The target was RraA, a regulator of ribonuclease E activity from Thalassobacillus; the sequence used may represent one domain of the protein. Its site consisted of strands and loops, with a basic patch and an acidic patch flanking a largely uncharged stretch.

Target sequence: MTMKTTDLCDQYPEKVRIVDPAYASFGKKKSFFGPISTVRVRDDNVLVRKALETIPAGNVLVVDGMASKNCALLGGNLAKIAADRGLAGIIVNGYIRDRLEVCEADVGVMALGTIPLKSKKEGKGKTDIPLAFGNTEWNPGDYVYVDEDGIIVSQEPLEL

Starting design, a 94-residue minibinder: SSEEEEEENEEEIAELERYIADDAEDLQKTQNVLERIRRERAELERGSGDKGSAEYRRRLARYERSERAIERAYQNVQEEKAEFEAELAARRAA

Structure prediction before any mutation:
């Protein structure tokens, strides 16, 4: 059966958490899911790139960029790296750039919007920590499910 | 030059003030989520359902895990904010 967030919410109302509907789709895949890996950064994408290069294939990288409009945390090069490594997707609490290149990458990308400014490259931030944004929490190893109707998170994999 | 150093210090101070304000907002939002989870857990515990059932225990465990994750997220931001506050105080004292 094709994954649909509406079906999962109907079947597992007590297991799913609903992410605030603030994120738009920019990647080629409009529907994706997987276990999450987490990173929190402020205007600096060094740890974002490192995570995209090292987390397991099939994972979704969840980036808390603090909704900062000071720069993009992801562009065409990083989207291509994610696709080439077989990641399921990237969810950014923040902004991206190179929209036309990102839409060609065979990976899911959710973000607040686009900003054409590059990030700092100082390497600050934290990885593999719990996050709180989108009116919910994101714990490493949780599962996220994304499609055109929204984003949901669960502490365990849901039967499709 | 000392004029360039003072301008850089003023920019760093403004940046730190912005970071502290952002973290304060994140802490409030995180606290709101924590209070909601605690309220939902309390409603489960007050309910008339079979508290010995495996389903009740699984629901309770999910709330407990969410609560711990949110508490850790809150602590991480709180520590981050405190570090910026200390740096800000140091720059203002210099």
């Amino acid at each position: 059966m094709t994954m649909k967030t509406t079906d999962l919410c109907d079947q597992y109302p007590e297991k799913v958490r609903i992410v605030d509907p603030a994120y738009a789709s920019f990647g080629k895949k409009k529907s994706f899911f997987g276990p999450i890996s987490t990173v929190r950064v402020r205007d600096d994408n060094v740890l974002v790139r490192k995570a995209l290069e090292t987390i397991p294939a099939g994972n979704v990288l969840v980036v808390d960029g603090m909704a900062s409009k000071n720069c993009a945390l992801l562009g065409g090069n990083l989207a291509k790296i994610a696709a080439d490594r077989g990641l399921a997707g990237i969810i950014v609490n923040g902004y991206i750039r190179d929209r036309l290149e990102v839409c060609e990458a065979d990976v899911g990308v959710m973000a607040l919007g686009t900003i054409p400014l590059k990030s700092k490259k100082e390497g600050k931030g934290k990885t593999d920590i719990p996050l709180a944004f989108g009116n919910t929490e994101w714990n490493p190893g949780d599962y996220v499910y994304v499609d055109e109707d929204g984003i949901i998170v669960s502490q365990e994999p849901l039967e499709l | 030059s000392s004029e360039e150093e003072e301008e850089e210090n003023e920019e760093e101070i403004a940046e730190l003030e912005r970071y502290i304000a952002d973290d304060a907002e994140d802490l409030q939002k995180t606290q709101n989520v924590l209070e909601r989870i605690r309220r939902e857990r309390a409603e489960l515990e007050r309910g008339s359902g079979d508290k010995g059932s495996a389903e009740y225990r699984r629901r309770l465990a999910r709330y407990e895990r969410s609560e711990r994750a949110i508490e850790r997220a809150y602590q991480n931001v709180q520590e981050e904010k405190a570090e910026f506050e200390a740096e800000l105080a140091a720059r203002r004292a210099a």

All structures and binding outcomes described here came from computational prediction, and none was measured.

Two binder helices formed the starting interface. Binder D22, D23, D26 and E80 paired with the basic patch at target R40 and R42. Binder T30, V33, I70 and A73 lay along the target segment from P130 to E137, while binder R62 reached target E14 and E156. Each round made substitutions in the working design, the best binder up to that point.

## Round 1: R36T+E55D+R65L

Binder R36 had hydrogen-bonded to the backbone of target N135, and E55 had sat near the like-charged target E14. Binder R65 had formed a salt bridge with target D142 and rested against target Q155. The calculation strongly disfavored the variant. It could not be placed reliably on the target, so its contacts were unknown. Threonine is probably too short to keep the bond to target N135, although no substitution was tested alone.

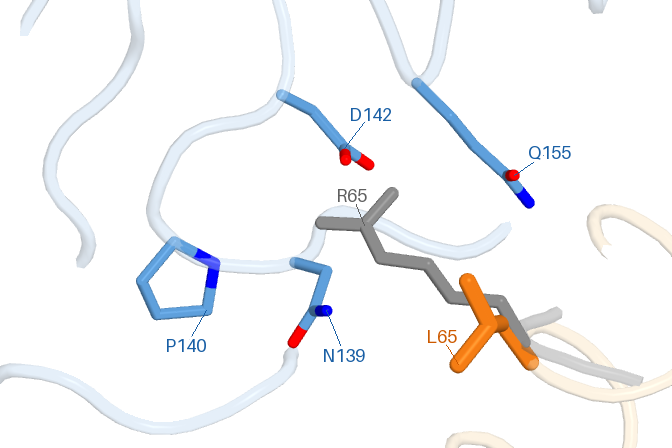
R65L, with the variant laid onto the earlier pose near target N139, P140, D142 and Q155; old side chains are gray, new ones orange and target residues blue. In every panel, a dashed line is a polar contact in that particular model; the text follows the consensus of the predictions, so the two can differ.

## Round 2: A69R+R72Q+F84R

Binder A69 had touched target N139, R72 had contacted target P130 and N139, and F84 had lain against target R42. Predicted affinity fell. In a different pose, R69 paired with target D128 and touched target P140, Q72 made no lasting contact, and R84 approached target K126. Lost packing and repulsion from that lysine may both have contributed.

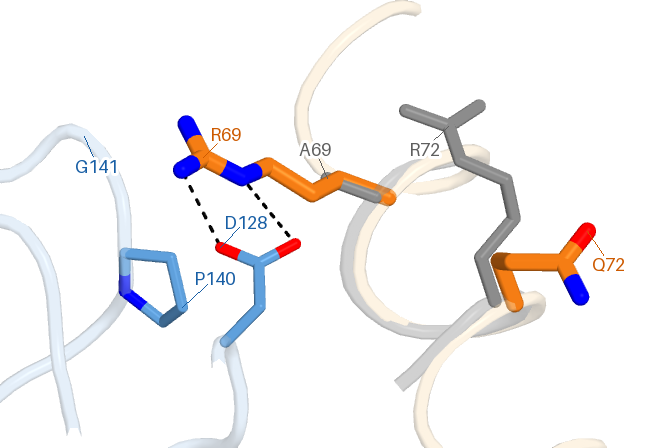
A69R+R72Q near target D128, P140 and G141, with the old binder laid onto the new pose.

## Round 3: R59Y+R65W+F84K

Binder R59 and R65 had formed salt bridges with target E14 and D142, respectively, and F84 had met target R42. This variant was expected to be a weaker binder. The pose changed, putting Y59 against target P157 and W65 against target P56, with K84 lacking a steady partner. Giving up charge pairs and an aromatic contact together plausibly undermined the original arrangement.

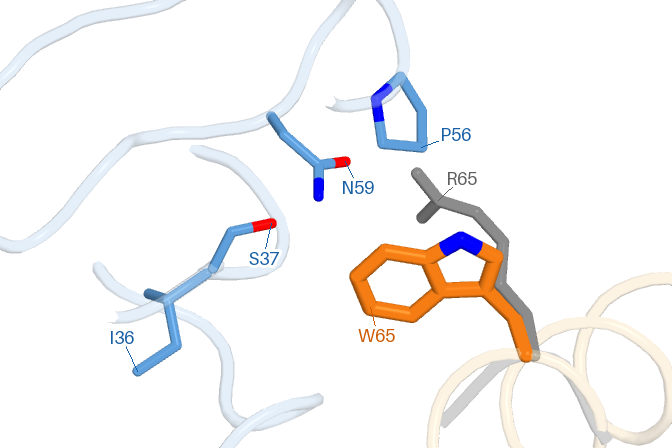
R65W near target I36, S37, P56 and N59, with the old binder laid onto the new pose.

## Round 4: D23E+E55D+V77L

Binder D23 had bridged target R40 and R42, E55 had neighbored target E14, and V77 had grazed target R40. Predicted affinity dropped sharply. E23 kept both salt bridges, D55 had no stable contact, and L77 only brushed target R40 and M66. Elsewhere, binder D26, A69 and A73 lost contact with target R40, N139 and P130, respectively. The longer side chains near target R40 may have nudged the helices out of position.

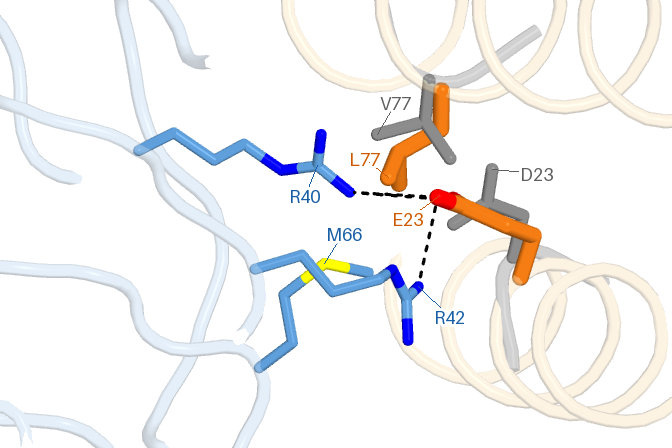
D23E+V77L beside target R40, R42 and M66.

## Round 5: R62K+R65I+R72E

Binder R62 had engaged target E14, K15, Q155 and E156; R65, target D142 and Q155; and R72, target P130 and N139. By the model, the variant was about as likely to bind, and it was not adopted. K62 retained the backbone hydrogen bond to target Q155 and the salt bridge with target E156. I65 still touched target Q155, and E72 target P130. The lost bonds to target E14, D142 and N139 therefore appeared dispensable in this combination.

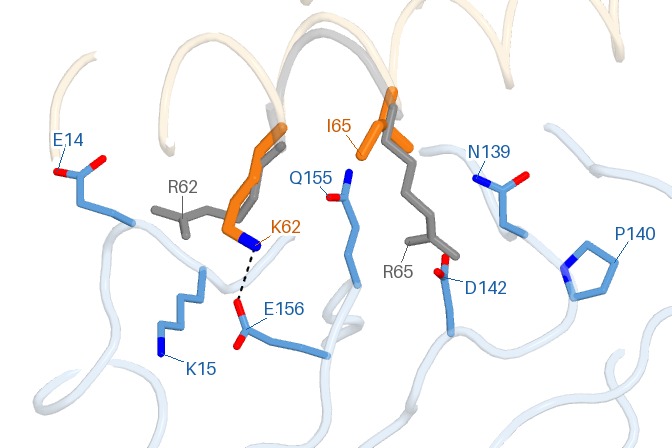
R62K+R65I with target residues including E14, D142, Q155 and E156.

## Round 6: A73E+N76D

Binder A73 had nestled against target P130 and L131, while N76 had lightly touched target K126, I129 and P130. The model made this variant much less likely to bind. Both new carboxylates made only glancing contacts. Binder V33 and I37 gained packing, but R62, A69 and R72 each lost an interaction. A charge at position 73 probably suited the nonpolar surface poorly, though N76D may have shared responsibility.

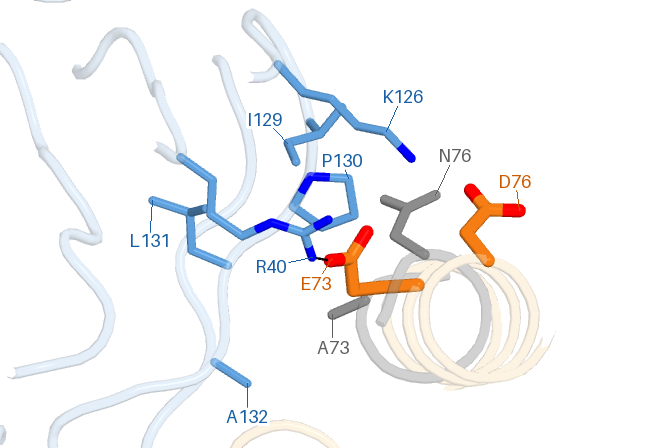
A73E+N76D with target residues including K126, I129, P130 and L131.

## Round 7: E12Q+D26Q+R65K

Binder E12 had lacked a steady partner, D26 had paired with target R40, and R65 had contacted target D142 and Q155. Predicted affinity rose, and the variant became the working design. Q26 now hydrogen-bonded to the backbone of target A132, K65 kept only the packing against target Q155, and Q12 remained free. Glutamine is longer than aspartate and can donate a hydrogen bond, which may have outweighed the lost salt bridges. The gain could not be assigned to one substitution.

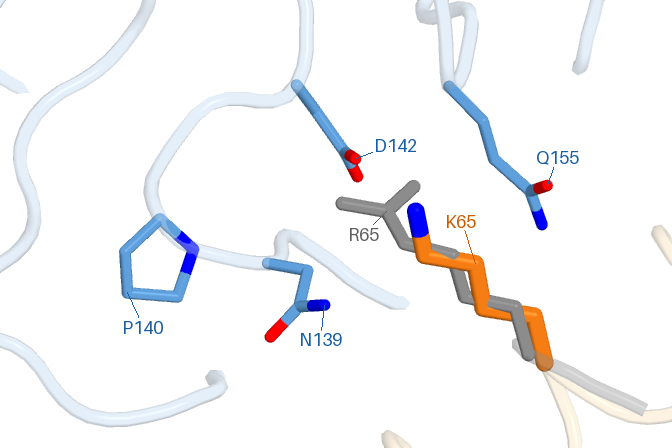
R65K beside target N139, P140, D142 and Q155.

## Round 8: R18N+Y19W+N76G

Binder R18 had made no lasting contact, Y19 had lain against target R42 and hydrogen-bonded to target K120, and N76 had skimmed the loop around target I129. A far weaker binder was expected from these changes. W19 still met target R42 but lacked the hydrogen bond, and neither N18 nor G76 engaged the target. Binder Q26 gained target M66, whereas D23 lost target R40 and A73 lost target L131. Removal of the tyrosine hydroxyl and glycine's tendency to destabilize helices were both plausible causes.

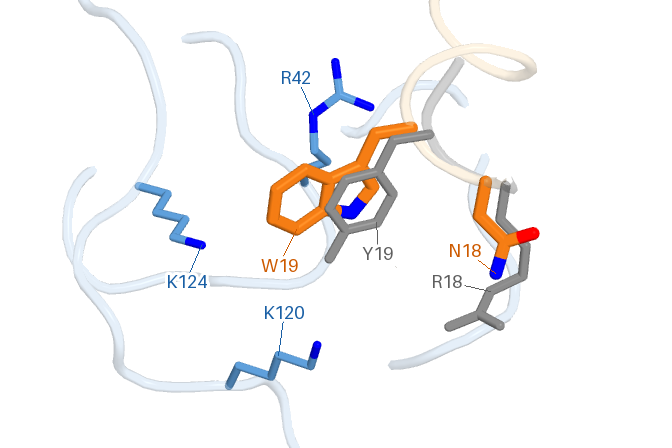
Y19W+R18N beside target R42, K120 and K124.

## Round 9: R62A+A69S

Binder R62 had contacted target E14, K15 and Q155, and A69 had touched target N139. The pair was disfavored by the calculation. A62 kept only the backbone hydrogen bond to target Q155, while S69 gained a hydrogen bond to target N139. That bond apparently did not make up for losing the long, basic side chain near the acidic patch.

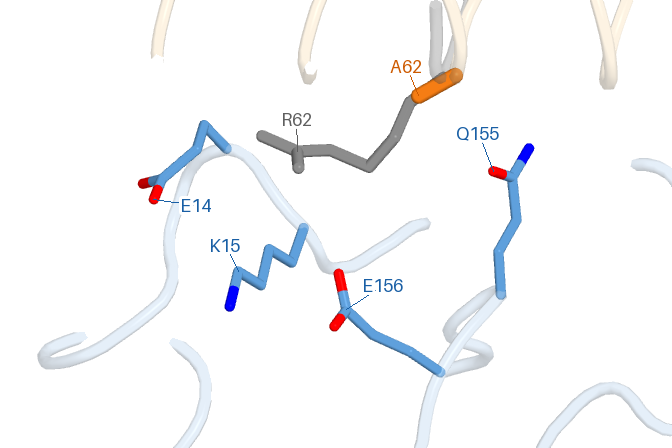
R62A beside target E14, K15, Q155 and E156.

## Round 10: D22Q+V77K+E80R

Binder D22 had paired with target R42, V77 had grazed target R40, and E80 had bridged both arginines. Predicted affinity fell steeply, and no dependable pose emerged. Electrostatic repulsion was the likely reason, since the substitutions removed acids and added positive charges opposite the basic patch.

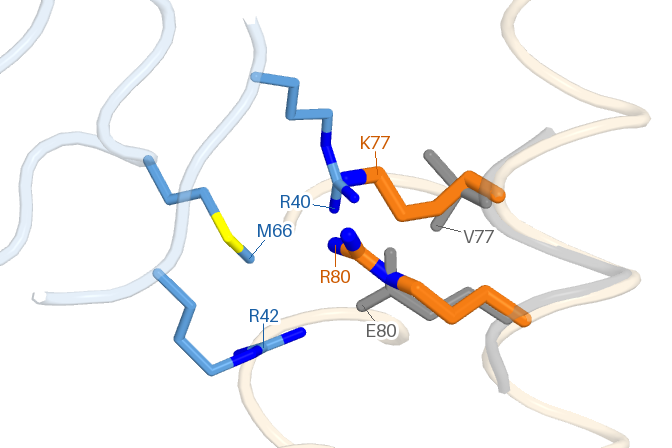
E80R+V77K near target R40, R42 and M66, with the variant laid onto the earlier pose.

## Round 11: A73L+N76F+V77A

Binder A73 had rested on target P130 and L131, while N76 and V77 had made only marginal contacts. Predicted affinity was essentially unchanged, and the working design was kept. L73 lay against target L131 and A132, F76 met target K126, and A77 had no steady partner. Binder V33 and R36 gained target E137, but R36 also neared the like-charged target R17, and R62 and K65 lost contacts. The gains and losses seemed to cancel.

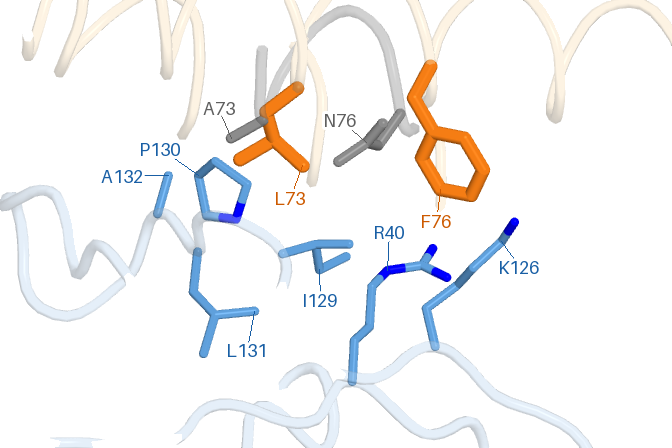
A73L+N76F with target residues including K126, P130, L131 and A132.

## Round 12: D23N+K65H

Binder D23 had formed salt bridges with target R40 and R42, and K65 had leaned on target Q155. By the model, binding became less likely. N23 made only a hydrogen bond to target R42. H65 added a hydrogen bond to target N139 and binder F84 gained packing on target R42, so the missing charge at position 23 was the more probable cause.

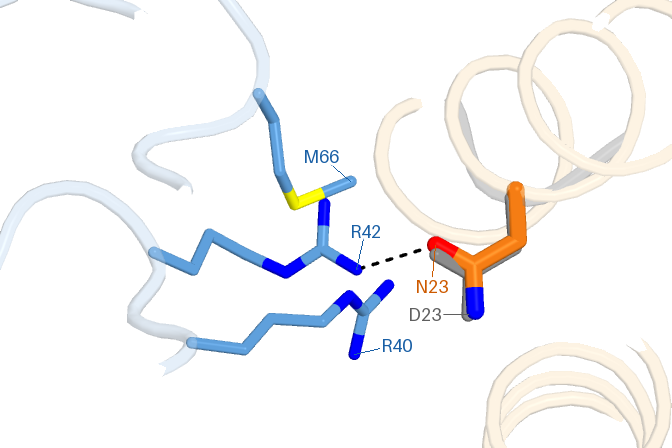
D23N beside target R40, R42 and M66.

## Round 13: R36T+I70H

Binder R36 had bonded to the backbone of target N135, and I70 had pressed against target E137. The variant was heavily disfavored by the calculation and had no trustworthy placement. Both variants containing R36T had now behaved this way, suggesting that the arginine helped anchor the first helix. The more polar histidine at position 70 could also have disrupted packing.

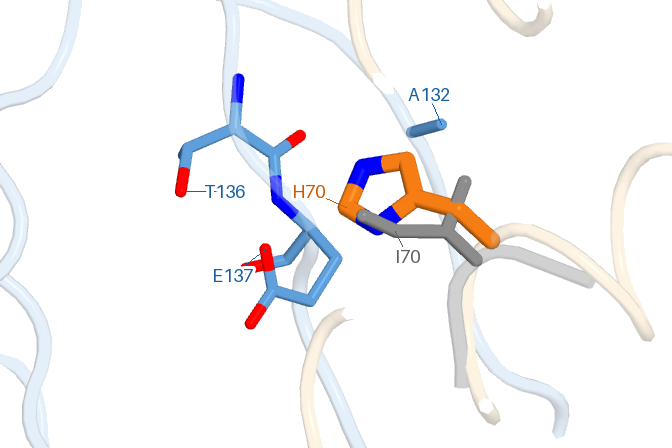
I70H near target A132, T136 and E137, with the variant laid onto the earlier pose.

## Round 14: E15M+V33L

In the working design, binder E15 had only brushed target K120, and V33 had contacted target N135 and T136. The variant was expected to be a stronger binder, and both substitutions were carried forward. M15 remained marginal, and L33 touched only target T136, so the contacts did not explain the gain. Leucine's greater preference for helices, relative to valine, may have helped.

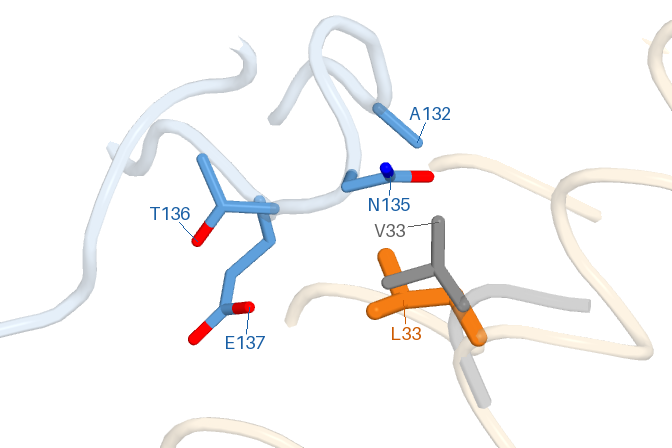
V33L beside target A132, N135, T136 and E137.

## Round 15: D23W+R72Y

Binder D23 had paired with target R40 and R42, and R72 had rested on target P130. Predicted affinity declined. W23 lay against target R42 and M66, Y72 stayed on target P130, and binder L33 gained target N135. However, binder Y19, A69 and A73 lost interactions with target K120, N139 and P130, respectively. Aromatic packing was probably a poor replacement for the salt bridges, and the added bulk may have displaced other contacts.

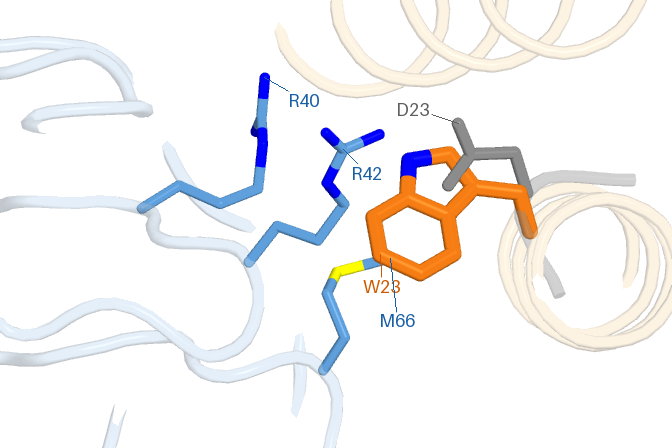
D23W beside target R40, R42 and M66.

## Final design

The best design came from round 14 and carried E12Q+E15M+D26Q+V33L+R65K. It was expected to be a much stronger binder than the starting design, and its interface was predicted with confidence.

Final sequence: SSEEEEEENEEQIAMLERYIADDAEQLQKTQNLLERIRRERAELERGSGDKGSAEYRRRLARYEKSERAIERAYQNVQEEKAEFEAELAARRAA

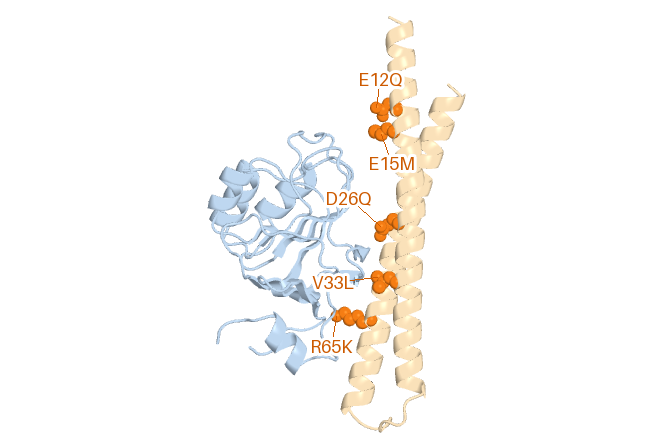
The final complex, with the target pale blue, the binder pale orange and side chains that differ from the start as orange spheres.

## What the target preferred

Because substitutions were always made in groups, preferences at single positions were inferred. The predictions favored acids at binder positions 23 and 80, facing target R40 and R42. Aspartate suited position 23, where variants carrying glutamate, asparagine or tryptophan all fared worse. Nearby, the favored designs had tyrosine at 19, able both to pack and to hydrogen-bond, and glutamine at 26, reaching the backbone of target A132.

Along the middle of the site, the predictions favored nonpolar residues at binder positions 33, 70 and 73, with leucine, isoleucine and alanine in the final design; leucine was also tolerated at 73. Arginine at 36 held the backbone of target N135. Position 62 suited a long basic residue, arginine or lysine, near target Q155 and E156, whereas 65 and 72 appeared more permissive.

The calculation disfavored variants that put positive charge opposite the target's arginines, added bulk at binder position 23, introduced acids at 73 and 76, or replaced binder R36 or R62 with a short side chain.